The target is large ribosomal subunit protein eL30, an RNA-binding component of the ribosome.

Target sequence: MLELGKKIAQAVATGKVIIGTERSLKALKRGQAKLVIVASNCAPEALEDAQHYSRLSGVELRVYEGDNVSLGLACGKPFSVDMLVVLDPGSSNILGTEGRR

Starting nanobody sequence: EVQLVESGGGLVQPGGSLTLSCAASGSSFSSYIIAWYRQAPGKKRELVAGIDRDGRTFYMDSVKGRFTISRDNAKNSVYLQMNSLRAEDTAVYYCAAFGHVGPGRFEEYWGQGTLVTVSS

Computed backbone of the complex, before any changes:
Amino acid sequence: MLELGKKIAQAVATGKVIIGTERSLKALKRGQAKLVIVASNCAPEALEDAQHYSRLSGVELRVYEGDNVSLGLACGKPFSVDMLVVLDPGSSNILGTEGRR
Amino acid sequence: EVQLVESGGGLVQPGGSLTLSCAASGSSFSSYIIAWYRQAPGKKRELVAGIDRDGRTFYMDSVKGRFTISRDNAKNSVYLQMNSLRAEDTAVYYCAAFGHVGPGRFEEYWGQGTLVTVSS
């Protein structure tokens, strides 16, 4: 299990995570996201949008070291996931020390 | 609409084997991704294994090498062969189906679960 993947699973289980490109970009535009994660093979147009809105919002964008199938599995989903956003890290430390306590 | 019914759960000793079945009602079974999830007491439900429309399989690390998922579209069924069972495999096992009903409409369906207990 990849370290980032374990943190994603924990955030999904204990926090609030939006899964899916359209829903994730919507949350970014609304200033609700604390972190955006994209698959290594995320569609170019979606990636460009995510980069744009994350920069405007001051939100970190992180590239998952696996493809969208692997990211889906990290989220506990049997389907491909190009993009997700973290609204609430829960008990995960996915945001680093800030999300720990 | 799809209904899923799991069967094959029971009590088994460590190291033993068990086959779970998931029977679907509905004419569109072959169009769905099917996955097994499990939920141990006091834990959140977790993905175990899945099989896509093309028969490609995936397994979570905790079960890789011990569990095998397969599908038989003629019988509208999916099977989970569980070998080398351990106490930590004790859980209620759920079958789930995921797929699009039409353009832009995504559906997921869940069974009621079948209990697997691995105990001396």

The site on the target includes a loop made of Gly76, Lys77, Pro78 and Phe79, along with helical Leu73. It also takes in a stretch running from strand residue Ile19 through Gly20 into a helix bearing Thr21, Glu22 and Arg23, and other helical residues such as Ala13 and Asp49.

All structures and effects here come from computed models, not from measurement. Numbering is sequential along each chain and follows no antibody scheme. Each step makes substitutions in the reference, meaning the best binder so far.

## Step 1: F98D

Problem: What would you expect F98D to do to the strength of binding, if anything?

Solution: Weaken it, according to the prediction. Phe98, in the binder's CDR3 loop, rests against target Pro78 and Phe79. With aspartate there, the binder cannot be placed reliably, probably because a small, charged group is a poor partner for two nonpolar rings. The starting design remains the reference.

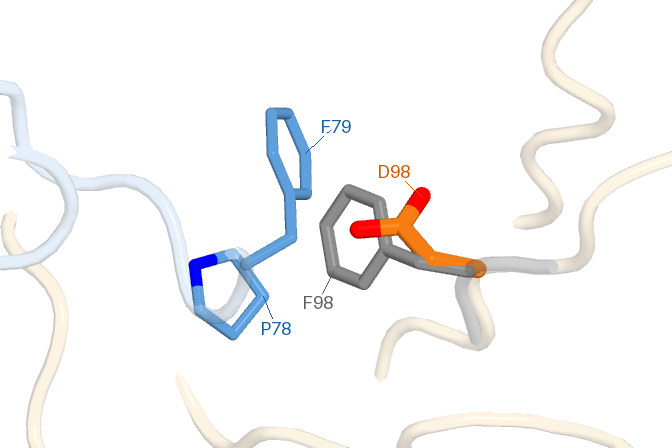
F98D beside target Pro78 and Phe79, with the old side chain gray, the new one orange and target residues blue. Only one of the repeated predictions is pictured each time, with dashes for its possible hydrogen bonds; the discussion ignores those that don't recur across predictions.

## Step 2: A35V/F58S/F98N/F106D

Problem: Can the A35V/F58S/F98N/F106D variant out-bind the reference?

Solution: No, it is predicted to fall short. In the reference, CDR1 Ala35 touches target Pro78, framework Phe58 covers target Leu73 and Pro78, and CDR3 Phe98 and Phe106 both meet target Phe79. The variant has no dependable pose. Trading three aromatic rings for polar groups plausibly strips away nonpolar packing, though no single substitution can be blamed.

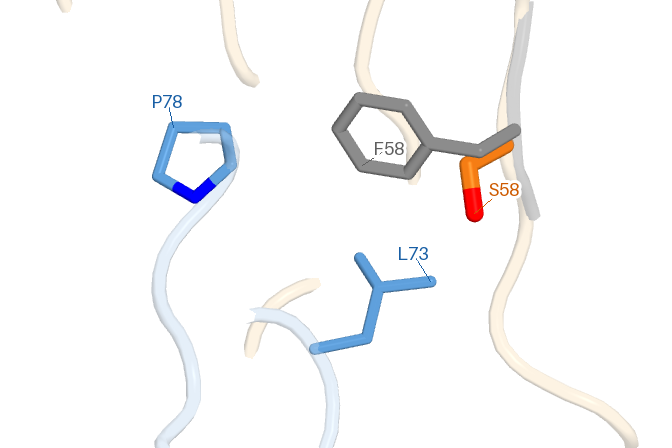
F58S with target Leu73 and Pro78.

## Step 3: F106Y

Problem: Is F106Y a gain-of-affinity substitution?

Solution: Yes, predicted affinity improves. Binder Tyr106 lies against target Phe79 just as phenylalanine did, so the contacts do not explain the gain. Tyrosine keeps the ring and adds a hydroxyl, which might suit a partly exposed position. F106Y is carried forward.

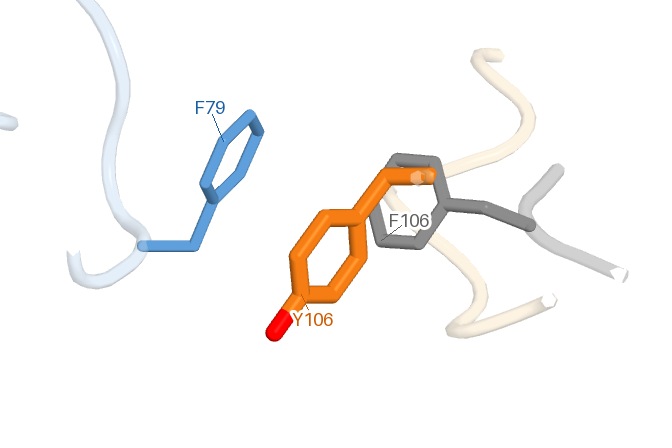
F106Y next to target Phe79.

## Step 4: R105D

Problem: Is R105D an upgrade over the reference for binding?

Solution: No, it is computed to be a sideways move. CDR3 Arg105 sits near target Arg23, bringing two positive charges together, and aspartate turns that pairing into a salt bridge. Elsewhere, however, binder Leu47 loses contact with target Gly76, and binder Met60 with target Leu73. These effects may cancel, and the reference keeps Arg105.

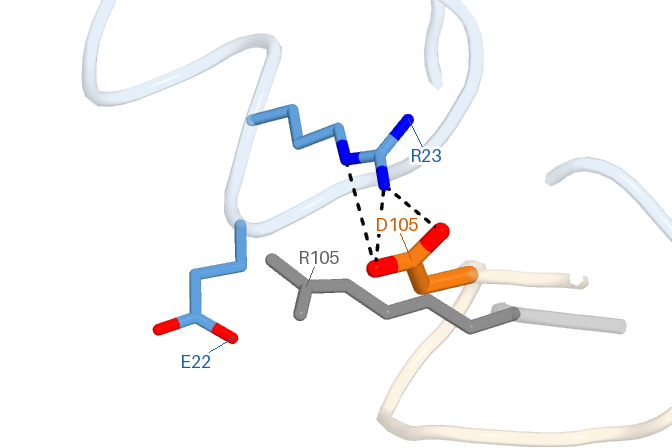
R105D with target Glu22 and Arg23.

## Step 5: A35F

Problem: Is the A35F variant expected to keep, gain or lose binding to the target?

Solution: It is expected to lose a great deal. Binder Ala35 meets target Pro78 with only a methyl group, and with phenylalanine no convincing complex emerges. The likely reason is lack of room: a nonpolar side chain helps only if it fits.

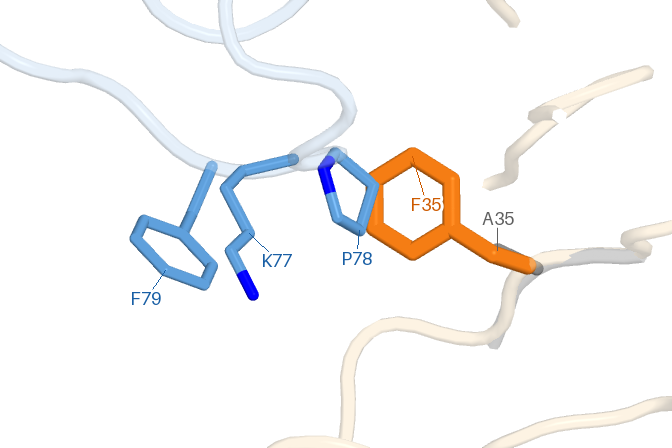
A35F near target Lys77, Pro78 and Phe79.

## Step 6: I33F

Problem: What happens to binding if we go with I33F?

Solution: Predicted binding gets much weaker. CDR1 Ile33 nestles against target Pro78 and Phe79 in the reference, whereas the variant's placement is uncertain. Both side chains are hydrophobic, so shape is the probable issue, with a broad, flat ring unable to stand in for a compact, branched chain.

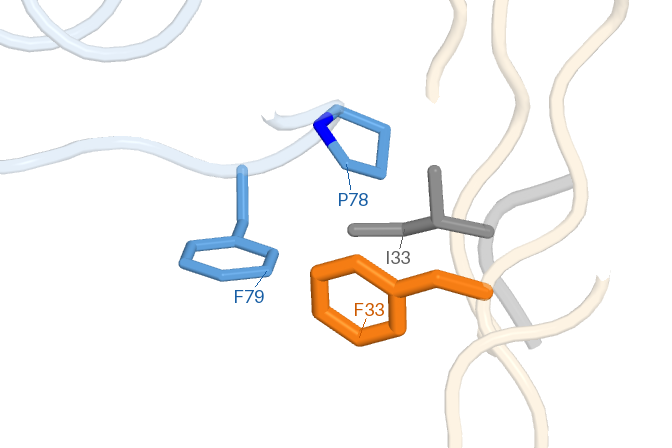
I33F beside target Pro78 and Phe79.

## Step 7: E108W

Problem: How would you expect E108W to affect the strength of binding?

Solution: It is predicted to weaken it sharply. CDR3 Glu108 forms a salt bridge with target Lys77, and the tryptophan variant finds no reliable arrangement on the target. The lost charge, the added bulk or both could be responsible, and this step cannot separate them.

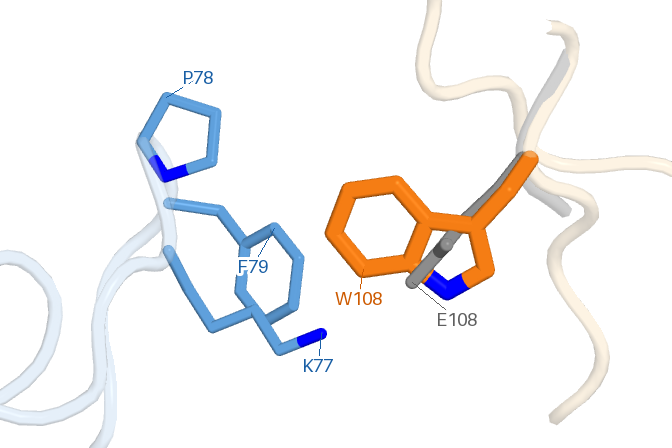
E108W with target Lys77, Pro78 and Phe79.

## Step 8: I33V/A35H/F58T/R105H

Problem: Can I33V/A35H/F58T/R105H bind more tightly than the reference?

Solution: No, in the model it falls far short. Binder Ile33 and Ala35 normally meet target Pro78, binder Phe58 leans on target Leu73, and binder Arg105 lies near target Arg23. The variant gives no trustworthy pose. It shrinks two packing residues and puts a larger, polar ring at position 35, any of which could spoil the fit.

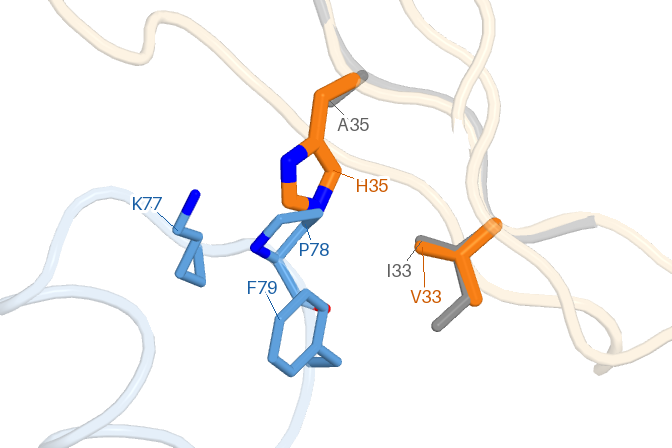
I33V and A35H near target Lys77, Pro78 and Phe79.

## Step 9: F98K

Problem: Does F98K count as a gain-of-affinity substitution?

Solution: No, it greatly reduces predicted affinity. Without the ring of binder Phe98 against target Pro78 and Phe79, the docking is again unresolved. Both a negative and a positive side chain fare poorly here, which suggests that the position needs a nonpolar surface.

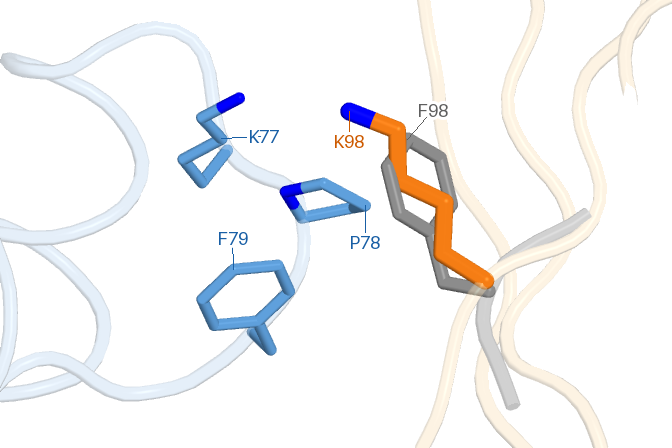
F98K beside target Lys77, Pro78 and Phe79.

## Step 10: I33N/D52T/F98W/Y106F

Problem: For binding, is I33N/D52T/F98W/Y106F an upgrade over the reference?

Solution: No, it is a large predicted downgrade. Binder Ile33, Phe98 and Tyr106 all gather around target Phe79, while CDR2 Asp52 has no consistent partner. The variant cannot be positioned with confidence. Polarity at 33 or extra bulk at 98 may disturb the cluster, but the four effects are entangled.

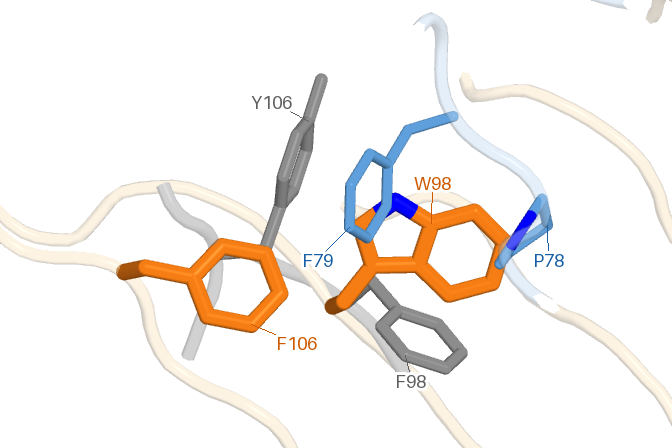
F98W and Y106F with target Pro78 and Phe79.

## Step 11: V101T/P103R/R105D/E108D

Problem: Should we expect V101T/P103R/R105D/E108D to keep, gain or lose binding?

Solution: It is predicted to gain binding. All four substitutions lie in CDR3. Binder Arg103 forms a salt bridge with target Asp49, where proline had no lasting contact. Binder Asp105 replaces the like-charge pairing with hydrogen bonds to the backbone of target Thr21, Glu22 and Arg23, and rests against the latter two. Aspartate often suits the start of a helix, where backbone NH groups are free. Binder Tyr106 also gains a backbone hydrogen bond to target Arg23.

Binder position 101 has no regular partner before or after, Asp108 gives up the bridge to target Lys77, and binder Met60 leaves target Leu73. That bridge therefore seems dispensable here, hinting that bulk matters in step 7. Since R105D alone only ties, credit belongs to the combination, and all four are carried forward.

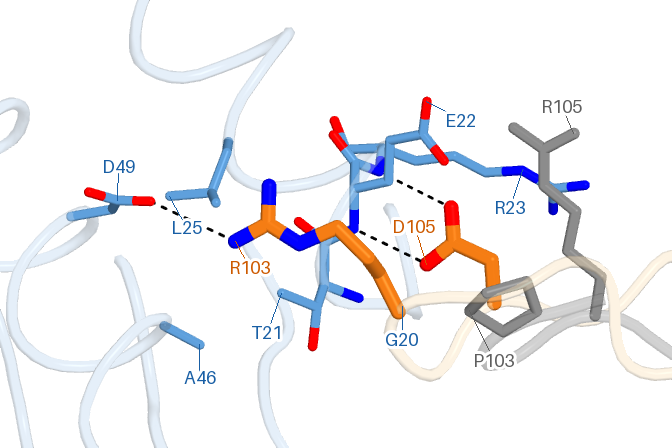
R105D and P103R with target residues including Thr21, Glu22, Arg23 and Asp49.

## Step 12: E107D

Problem: What happens to binding with E107D?

Solution: It improves in the prediction. CDR3 residue 107 forms a salt bridge with target Arg23 both before and after, so the contacts leave the gain unexplained. The shorter aspartate may give up less flexibility to hold the same pairing. E107D joins the reference.

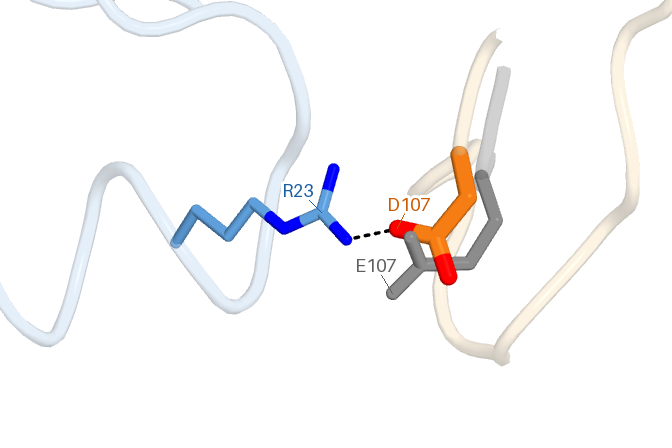
E107D beside target Arg23.

## Step 13: I33F/F98V

Problem: What, if anything, would you expect I33F/F98V to do to binding strength?

Solution: Weaken it greatly, the model suggests. In the reference, binder Ile33 touches target Pro78, and binder Phe98 touches target Pro78 and Phe79. The variant has no well-defined pose. I33F already does badly alone, and shrinking residue 98 does not rescue it, so the ring and the branched chain apparently cannot trade places.

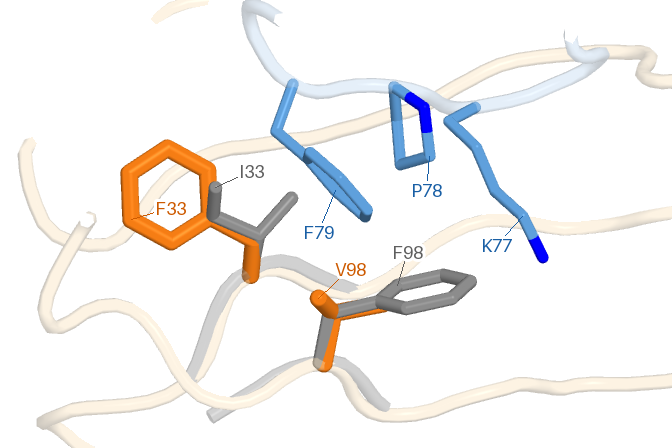
F98V and I33F near target Lys77, Pro78 and Phe79.

## Step 14: I34L/G102N

Problem: Can the I34L/G102N variant out-bind the reference?

Solution: Yes, it is predicted to. CDR3 Gly102 only grazes target Glu22, whereas asparagine supplies a side chain that settles against it. Neighbouring binder Arg103 gains a salt bridge and a backbone-to-backbone hydrogen bond with the same glutamate. At target Pro78, binder Leu47 gains contact as binder Phe58 loses it.

CDR1 residue 34 has no persistent target contact in either form, but it could act indirectly, so neither substitution earns sole credit. Both are carried forward.

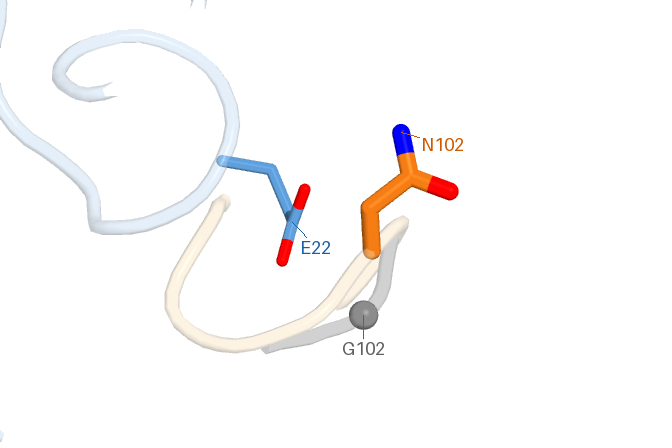
G102N next to target Glu22.

## Step 15: I33N/Y106F

Problem: Is I33N/Y106F a gain-of-affinity pair?

Solution: No, computed affinity drops steeply. Binder Asn33 still meets target Phe79 but no longer Pro78. Binder Phe106 keeps the tyrosine's contacts and adds target Ile19 and Lys77, while binder Phe58 regains target Pro78. However, two backbone hydrogen bonds vanish: binder Arg103 to target Glu22, and binder Gly104 to target Thr21.

The added packing apparently cannot offset a polar residue in the nonpolar cluster and a looser CDR3. Y106F also reverses the gain of step 3, so both substitutions may contribute.

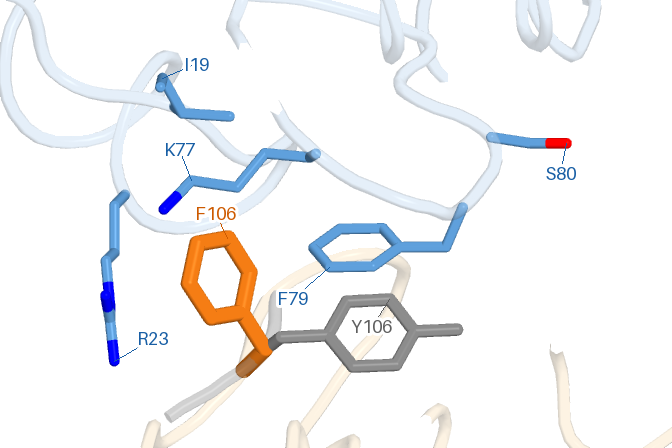
Y106F among target Ile19, Arg23, Lys77, Phe79 and Ser80.

## Step 16: D105Q

Problem: Would D105Q be an upgrade over the reference for binding?

Solution: No, it is modelled as a large downgrade. Binder Asp105 hydrogen-bonds to the backbone of target Thr21, Glu22 and Arg23 and pairs with the charge of Arg23. Glutamine bonds instead to the backbone of target Ile19 and Arg23, with no salt bridge. Binder Arg103 also loses its bridge to target Glu22, and binder Tyr106 its backbone bond to target Arg23. A longer, neutral side chain seems unable to anchor the loop in the same way.

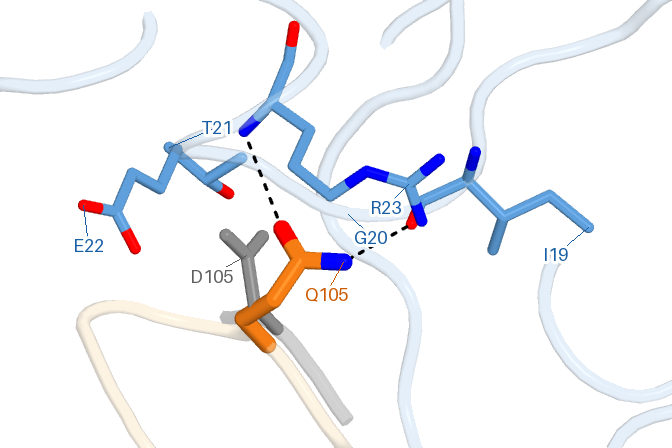
D105Q with target Ile19, Gly20, Thr21, Glu22 and Arg23.

## Step 17: D105T/D107G

Problem: Is the D105T/D107G variant likely to keep, gain or lose binding?

Solution: It is expected to lose binding heavily. Binder Thr105 only brushes target Ile19, Arg23 and Phe79, and binder Gly107 has no stable contact, so both salt bridges to target Arg23 disappear. The binder shifts: its Phe58 regains target Pro78, but its Asn102 leaves target Glu22, and its Arg103 loses contact with target Thr21 and the backbone bond to Glu22. Removing both acids probably releases CDR3 from the helix. The reference stands.

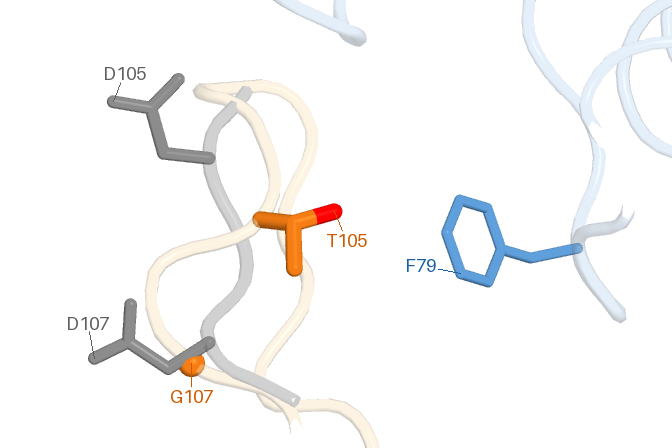
D105T and D107G with target Phe79.

## What the target wants

The best design is the one from step 14. It carries I34L/V101T/G102N/P103R/R105D/F106Y/E107D/E108D, has a confidently modelled interface, and is predicted to bind far better than the starting nanobody.

Final sequence: EVQLVESGGGLVQPGGSLTLSCAASGSSFSSYILAWYRQAPGKKRELVAGIDRDGRTFYMDSVKGRFTISRDNAKNSVYLQMNSLRAEDTAVYYCAAFGHTNRGDYDDYWGQGTLVTVSS

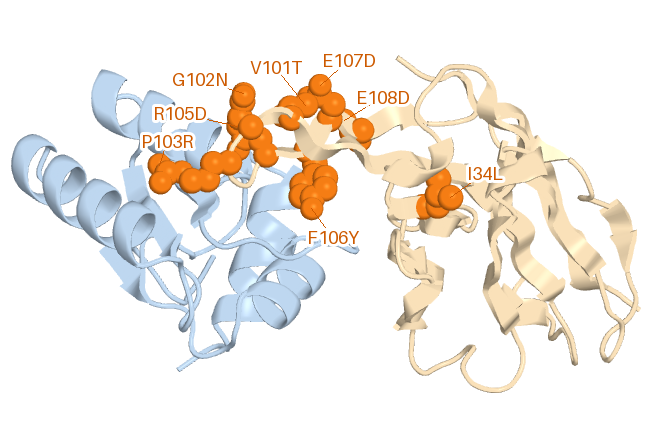
The final complex, with the target pale blue, the binder pale orange and side chains that differ from the start as orange spheres.

The predictions favor a binder that holds two chemically different patches. Around target Pro78 and Phe79, they favor closely fitted, largely nonpolar side chains: branched Ile33, small Ala35, aromatic Phe98, and tyrosine over phenylalanine at 106. The binder's framework adds to this surface, with Tyr37 bonding to the backbone of target Gly76, Leu47 lying along the same loop, Phe58 on target Leu73 and Lys44 on target Ala13.

At target Thr21 to Arg23, they favor a polar CDR3. Short, acidic Asp105 engages the helix backbone and joins Asp107 in pairing with target Arg23. Binder Arg103 bridges to target Glu22 and Asp49, flanked by Asn102 against target Glu22 and Gly104 bonded to the backbone of target Thr21.

The predictions disfavor bulky rings at binder positions 33, 35 and 108, either charge at 98, combinations that make the nonpolar cluster polar, and replacing Asp105 once the surrounding network is in place.